How can a nanobody grip a surface that mixes greasy side chains, acidic groups and exposed backbone? On this ABM domain-containing protein from Acidimicrobiales, helices lie beside a strand, so a binder must bury nonpolar surface while finding partners for the polar atoms it covers.

Target sequence: MDVSTIAIATFRCSPEGRSALTDFLSGEEGLSVTRAYEGAIRIETLLSNDSDDVILYEEWESVEHHQAYLGWRVETGLADFMSSNGIEFEISYHELSSI

Starting nanobody: QVQLQESGGGLVAAGGSLRLSCAASGNTLSIFYMGWYRQAPGKERELVASISWLGSTDYADSVKGRFTISRDNAKNTVYLAMASLKPEDTAVYYCAAVSGWRTPERLRQPDGWDYWGQGTQVTVSS

Structure prediction before any mutation:
């Protein structure tokens, strides 16, 4: 069986940055585009209760698929968007466990 | 967690060359930026060069044209080729890495980086 990967993206935001990010993610150029991108399997958005973080749980066919997607986003406006809104993010990759 | 190990430092005559290497181990798939900082005695740690996972580079003005950063993503290793070395380049050189995206301004600041190596000494004799 093919093994997918889980990317956990944690966006560190101000309250204003979180509002801008969630507006973007819910819009026509946001996660609907991500879900249609080559290799995307499932995307879930978590809104932190204890901070202004936004967390994406992202299942991709491979790390390479996710990195190609992220490279495309960075080149097509994400870098400017993040800078303008003071947003940074962390990425980690995981395998689902049968536990 | 990511561990960084520098190598290739040493003593070299002015005008000479050195090549530093930094190997990353651990959870390396999410390393999007790697770079080199240096700290001379009595000075603040400063960015020398950085490189993104896409190959985009940034250099301090003092090293442009003399130093080249490169990266082998398959080996999770970053290199700093240093040529035309000057006594002013004498410093401890630190490898650094970031798991994720940072603004360009943050990448020029030491606190914008998540992981650091232990450093390797470069000494340029005149």
């Amino acid at each position: 069986m093919d093994v997918s990967t889980i990317a956990i993206a944690t966006f560190r935001c101000s309250p204003e940055g979180r509002s801008a990010l969630t507006d973007f993610l819910s819009g026509e150029e946001g996660l609907s585009v991500t879900r249609a991108y080559e290799g995307a399997i499932r995307i879930e958005t978590l809104l932190s209760n204890d901070s202004d973080d936004v967390i994406l749980y992202e299942e991709w066919e491979s790390v390479e698929h996710h990195q190609a997607y992220l490279g495309w986003r960075v080149e097509t406006g994400l870098a400017d968007f993040m800078s303008s809104n003071g947003i940074e993010f962390e990425i980690s990759y995981h395998e689902l466990s049968s536990i | 967690q990511v561990q960084l190990q520098e190598s290739g430092g040493g003593l070299v005559a002015a005008g000479g060359s050195l090549r530093l290497s930094c190997a990353a181990s651990g959870n390396t798939l999410s390393i999007f930026y790697m770079g080199w900082y240096r700290q001379a005695p009595g000075k603040e740690r400063e960015l020398v060069a950085s490189i993104s996972w896409l190959g985009s580079t940034d250099y301090a003005d003092s090293v442009k044209g003399r130093f080249t950063i490169s990266r082998d993503n398959a080996k999770n290793t970053v290199y700093l080729a240093m040529a035309s070395l000057k006594p002013e380049d004498t410093a401890v050189y630190y490898c650094a890495a970031v798991s994720g995206w940072r603004t360009p301004e943050r990448l020029r600041q030491p606190d914008g980086w998540d992981y650091w190596g232990q450093g390797t000494q470069v000494t340029v004799s005149s």

All structures here, and all verdicts on whether binding rises, falls or holds, come from computation rather than measurement. Numbering is sequential along each chain and follows no antibody scheme. Substitutions are always in the binder, and each variant is compared with the template, the best design up to that point.

## Variant 1

Q: What does G100Q do in CDR3?

A: It brings a large predicted loss. G100 lies lightly against target F89, E90 and I91, whereas the glutamine variant cannot be placed reliably. A long side chain may be hard to fit beside the strand.

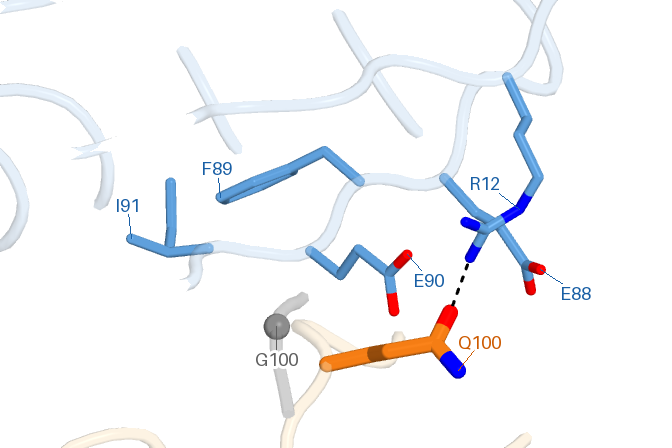
G100Q near target F89, E90 and I91, with the old side chain gray, the new one orange and target residues blue. These views use one predicted model apiece and draw its polar contacts as dashes; a bond that most other predictions lack is treated as absent in the text.

## Variant 2

Q: How do F32W, S99P and R106W fare together?

A: Predicted affinity is much lower. In the template, F32 rests on target L70 and I91, S99 forms a backbone hydrogen bond with I91, and R106 makes a salt bridge to E88. The variant yields no trustworthy complex. Proline lacks a backbone NH and tryptophan cannot form a salt bridge, but the cause is not isolated.

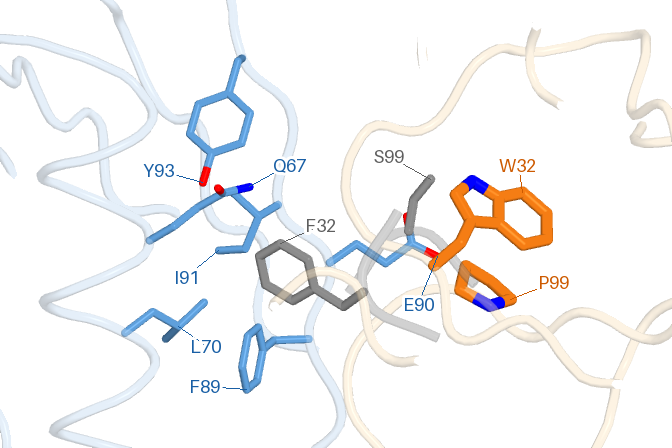
F32W and S99P near target L70, F89 and I91.

## Variant 3

Q: What follows from L29A, L54F and R106S?

A: The score is essentially unchanged, and the template stays. A29 loses target V63 but retains Y93 and the backbone bond to Q67. In CDR2, F54 adds target V74 to its G71 contact. S106 replaces the E88 salt bridge with a hydrogen bond, and binder T103 also bonds to E88, so gains and losses may cancel.

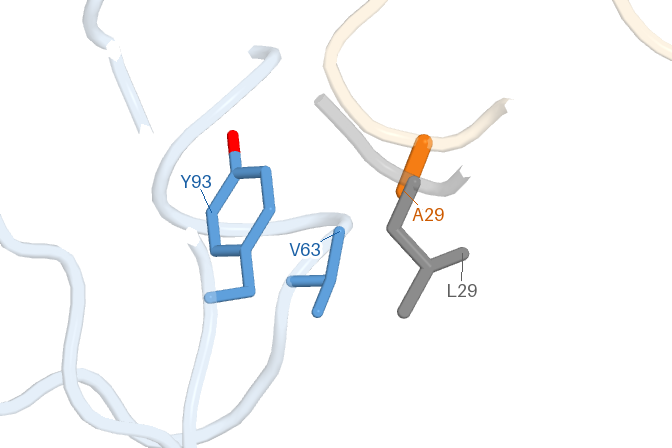
L29A beside target V63 and Y93.

## Variant 4

Q: What happens with T103S alone?

A: This variant is far superior by the score and becomes the template. T103 grazes target S83 and E88, S103 grazes only S83, and binder S30 stops packing on I91. The contacts do not explain the gain, though removing a methyl group might let CDR3 settle more comfortably.

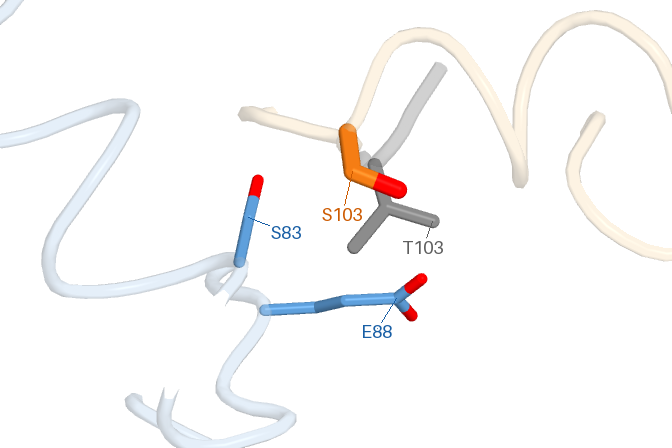
T103S with target S83 and E88.

## Variant 5

Q: How does the set L29Y, S30V and G100T compare?

A: It gives a predicted gain, and all three substitutions carry forward. Position 29 trades its backbone bond to target Q67 for packing on E90 and S92. S30 bonded to the backbone of target I91 and touched Y93; V30 covers L70, I91 and Y93 and pairs backbone to backbone with I91. T100, like the glycine, barely meets the strand.

Binder T28 also gains a backbone bond to target Y93, while S99 loses its bond to I91. CDR1 seems to lie along the strand more fully, although no substitution can claim the credit alone.

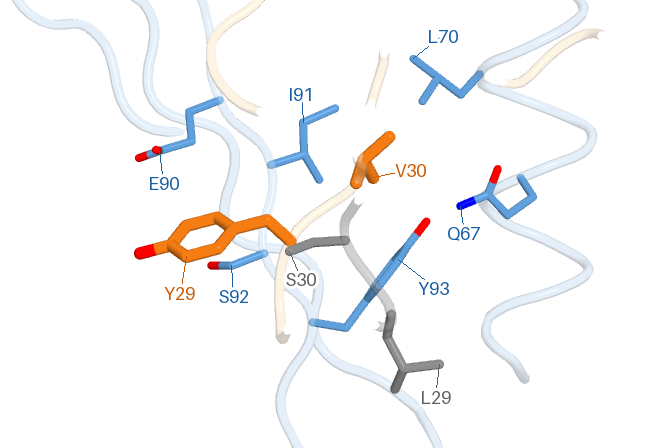
S30V and L29Y among target L70, E90, I91, S92 and Y93.

## Variant 6

Q: What is the effect of F32L with P104G?

A: The pair is far inferior by the score. F32 packs on target F89 and I91, which leucine hardly reaches. G104 loses proline's faint touch on target S83, and the T28 bond to Y93 disappears. Poorer filling at 32 or a looser CDR3 could be responsible.

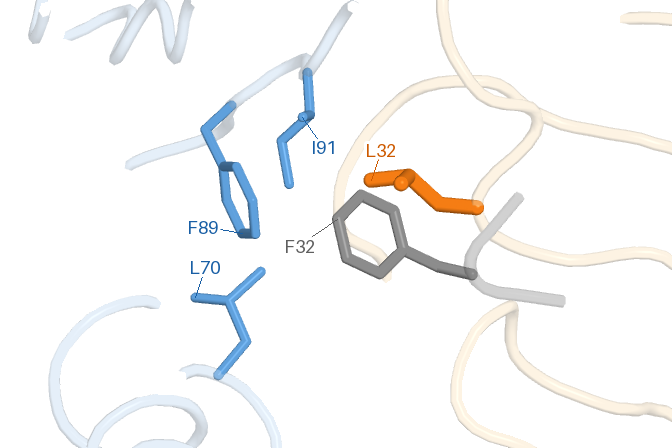
F32L beside target L70, F89 and I91.

## Variant 7

Q: Where do F32Q, L54I and S99L lead?

A: They lead to a large predicted loss. The template has F32 on target F89 and I91, L54 on G71 and V74, and S99 just brushing the strand. No dependable arrangement emerges for the variant. Putting a polar amide on a nonpolar patch is one plausible cost.

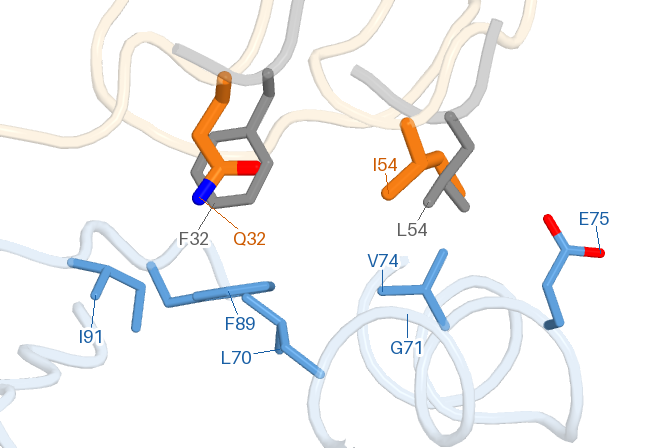
L54I and F32Q near target G71, V74, F89 and I91.

## Variant 8

Q: What about F32Y and R102L?

A: Predicted affinity falls sharply. Y32 leaves target F89 and I91 for L70, and L102 gives up arginine's packing and salt bridge with E88. Binder Y29 shifts from the strand toward target V63 and Q67, and T28 releases Y93. Either the added hydroxyl or the missing charge might upset the fit.

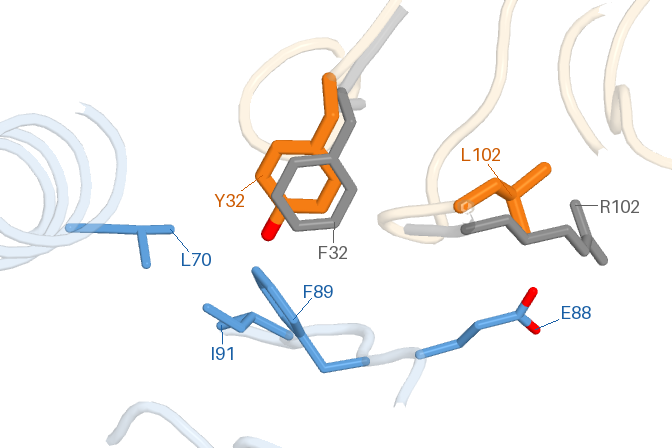
F32Y and R102L with target L70, E88, F89 and I91.

## Variant 9

Q: How do W53F, S99N and T100L perform?

A: By the score, this variant is far inferior. W53 packs on target L70 and V74, whereas F53 meets Q67, L70 and I91. N99 remains peripheral, and L100 now presses on target R12, F89 and E90. Despite these additions, F32 loses I91 and T28 loses its Y93 bond, suggesting that the binder is displaced.

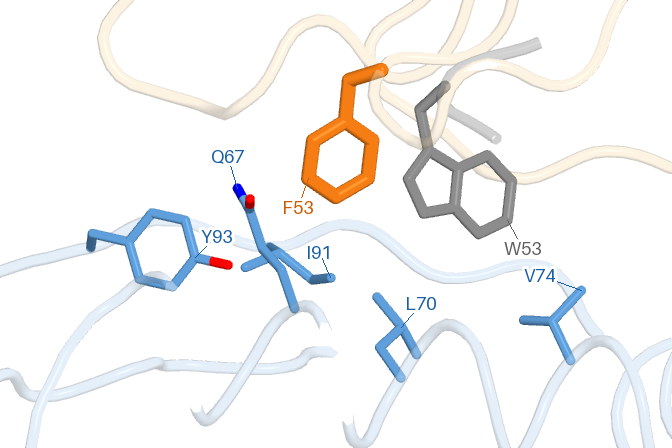
W53F among target Q67, L70, V74 and I91.

## Variant 10

Q: What comes of T28I with F32W?

A: Predicted affinity is higher, and both substitutions join the template. I28 keeps the backbone bond to target Y93 and adds packing on S92. W32 retains F89 and I91 while reaching L70 and V74, so its broad ring plausibly bridges strand and helix. Binder W53 and L54 also gain helix contacts.

The two substitutions are not tested separately. Still, F32W also appeared in variant 2, so that loss probably reflects its companions or the earlier template.

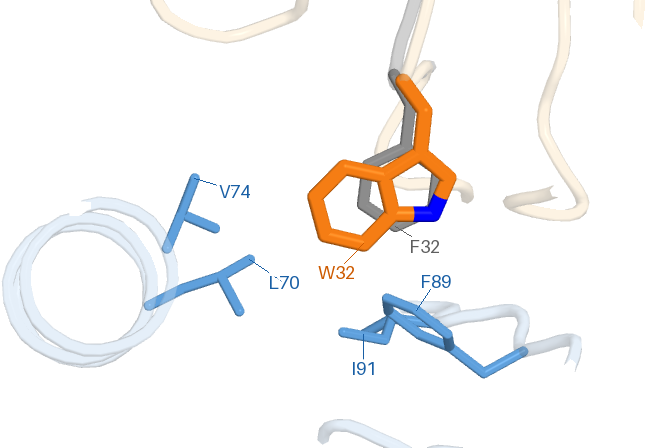
F32W with target L70, V74, F89 and I91.

## Variant 11

Q: What does S103N do on its own?

A: The prediction is about level, so serine stays. In this template S103 hydrogen-bonds to target S83, which asparagine only skims, and binder L54 loses E75. That hydrogen bond therefore appears dispensable.

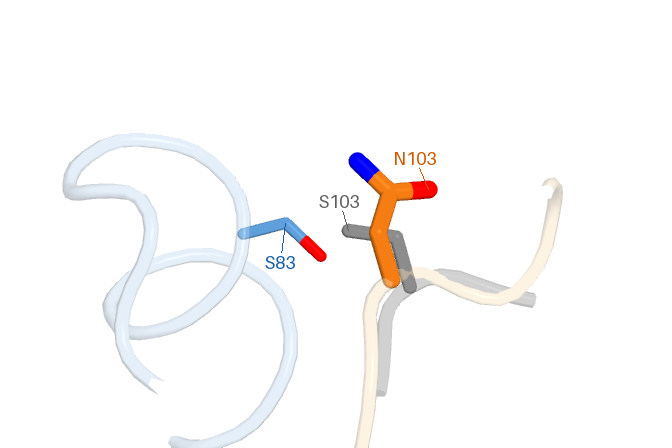
S103N beside target S83.

## Variant 12

Q: How does the design respond to I28E, V30I and W53M?

A: The result is a large predicted loss. The backbone bonds to target Y93 and I91 survive, but E28 no longer packs on S92 and I30 loses L70. W53 covered target Q67, L70, G71 and V74; methionine merely brushes L70. Backbone pairing seems insufficient without the surrounding packing.

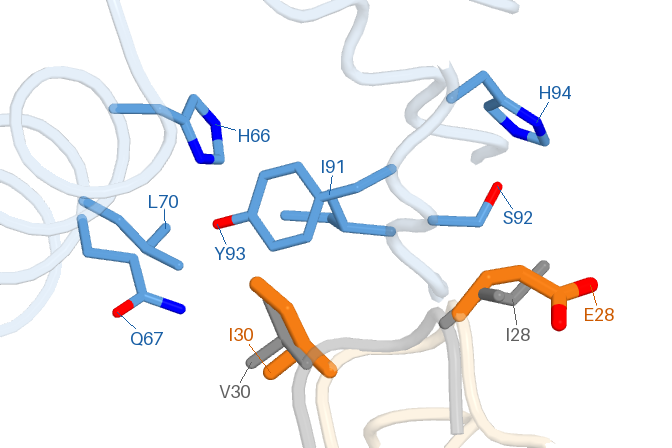
V30I and I28E near target L70, I91, S92 and Y93.

## Variant 13

Q: What results from I28M, W32M and R102H?

A: Predicted affinity drops steeply. M28 keeps the bond to target Y93 but loses S92. M32 holds F89 and I91 without reaching L70 or V74. H102 still touches target E88, but histidine is mostly uncharged at neutral pH, and the salt bridge is gone. Each change could contribute.

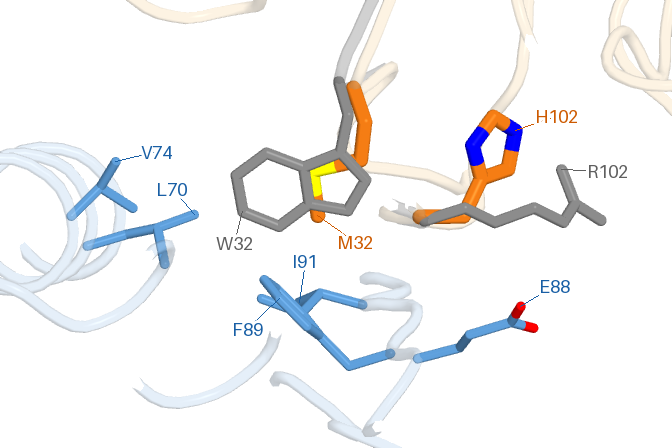
W32M and R102H with target L70, V74, E88, F89 and I91.

## Variant 14

Q: How do S99N, W101F and S103L work out?

A: The combination is far inferior by the score. N99 preserves serine's hydrogen bond to target E90. F101 keeps A79, M82 and F89, including the backbone bond, but loses S83, where L103 replaces a hydrogen bond with packing. Binder Y29 also leaves target E90, and W53 leaves V74. These modest shifts do not clearly explain so large a drop.

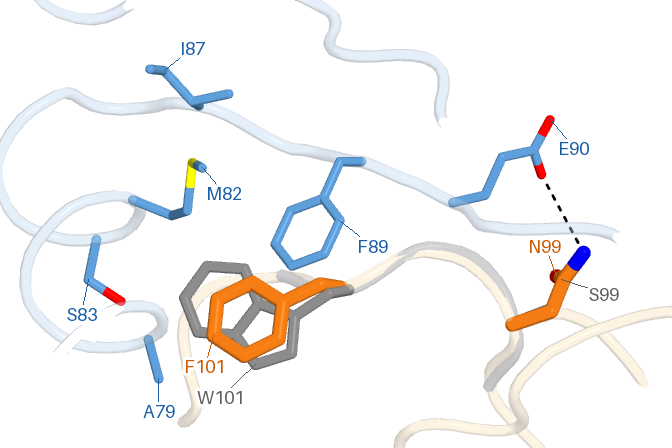
W101F and S99N near target A79, M82, S83, F89 and E90.

## Variant 15

Q: What do V30G, W32L and W53F produce?

A: They produce a large predicted loss. G30 forfeits valine's packing and its backbone bond to target I91. L32 has only glancing contact where tryptophan spanned helix and strand, and F53 keeps L70 and G71 but loses Q67 and V74. I28 also detaches from target S92 and Y93. Shrinking all three side chains probably leaves the nonpolar patch underfilled.

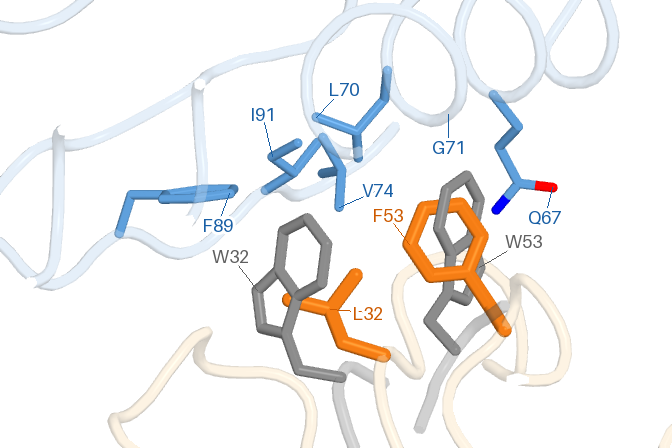
W53F and W32L among target L70, G71, V74, F89 and I91.

## Variant 16

Q: What is the outcome of S99D and S103D?

A: Predicted affinity is far lower. D99 loses serine's hydrogen bond to target E90, and D103 touches S83 without the former hydrogen bond. I28 again comes away from the strand. Repulsion is a likely factor, since both new carboxylates sit in a loop facing target E88 and E90.

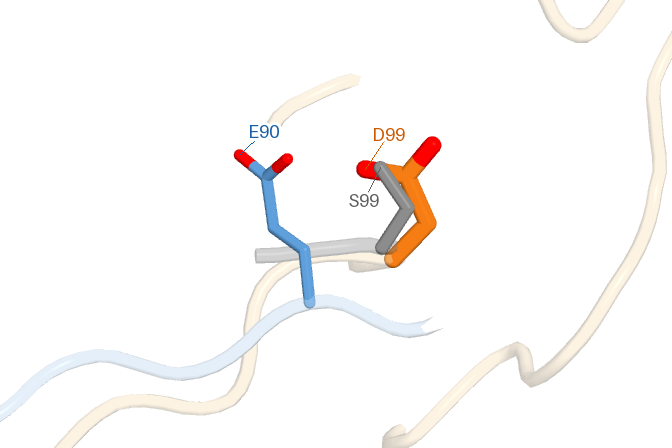
S99D beside target E90.

## Variant 17

Q: How does Y29M fare alongside W101D?

A: The pair gives a large predicted loss. M29 packs on target E90 and S92, as tyrosine did. D101 keeps its contact and backbone bond with F89 but abandons A79, M82 and S83. Replacing a large ring with a charge in this mostly nonpolar spot is the likelier cause, though it is not tested alone.

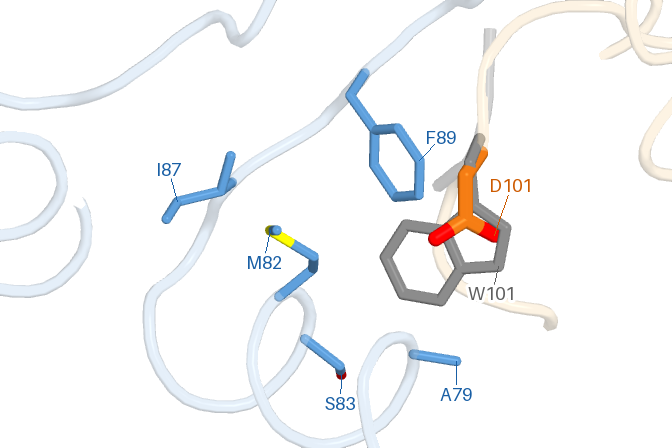
W101D with target A79, M82, S83 and F89.

## What the target wants

The best design overall is variant 10, which carries T28I, L29Y, S30V, F32W, G100T and T103S. It is far superior to the start by the score, and its interface is predicted with confidence.

Final sequence: QVQLQESGGGLVAAGGSLRLSCAASGNIYVIWYMGWYRQAPGKERELVASISWLGSTDYADSVKGRFTISRDNAKNTVYLAMASLKPEDTAVYYCAAVSTWRSPERLRQPDGWDYWGQGTQVTVSS

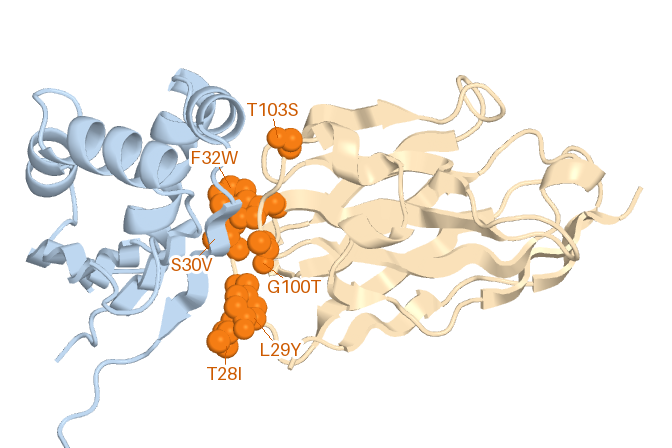
The final complex, with the target pale blue, the binder pale orange and side chains that differ from the start as orange spheres.

The predictions favor backbone pairing along the target strand, with binder I28 bonded to Y93, V30 to I91 and W101 to F89. Nonpolar or aromatic side chains accompany it: I28 and Y29 lie on target S92, and V30 covers L70, I91 and Y93.

They also favor broad rings on the nonpolar surface. Binder W32 spans helix and strand, W53 covers the helix from target Q67 to V74 with L54 beside it, and W101 lies on A79, M82 and F89. Every variant that shrinks the residue at 32, 53 or 101 shows a large predicted loss, though always with other substitutions present.

Near the target's acidic residues, the models prefer positive or small polar partners. Binder R102 and R106 form salt bridges with E88, although R106 appears more replaceable, and S99 and T100 hydrogen-bond to E90. At 103, serine is clearly favored over threonine, and asparagine does about as well as serine. The predictions argue against adding acidic residues to CDR3, placing long side chains at 100, removing the charge at 102, or making changes that pull CDR1 off the strand.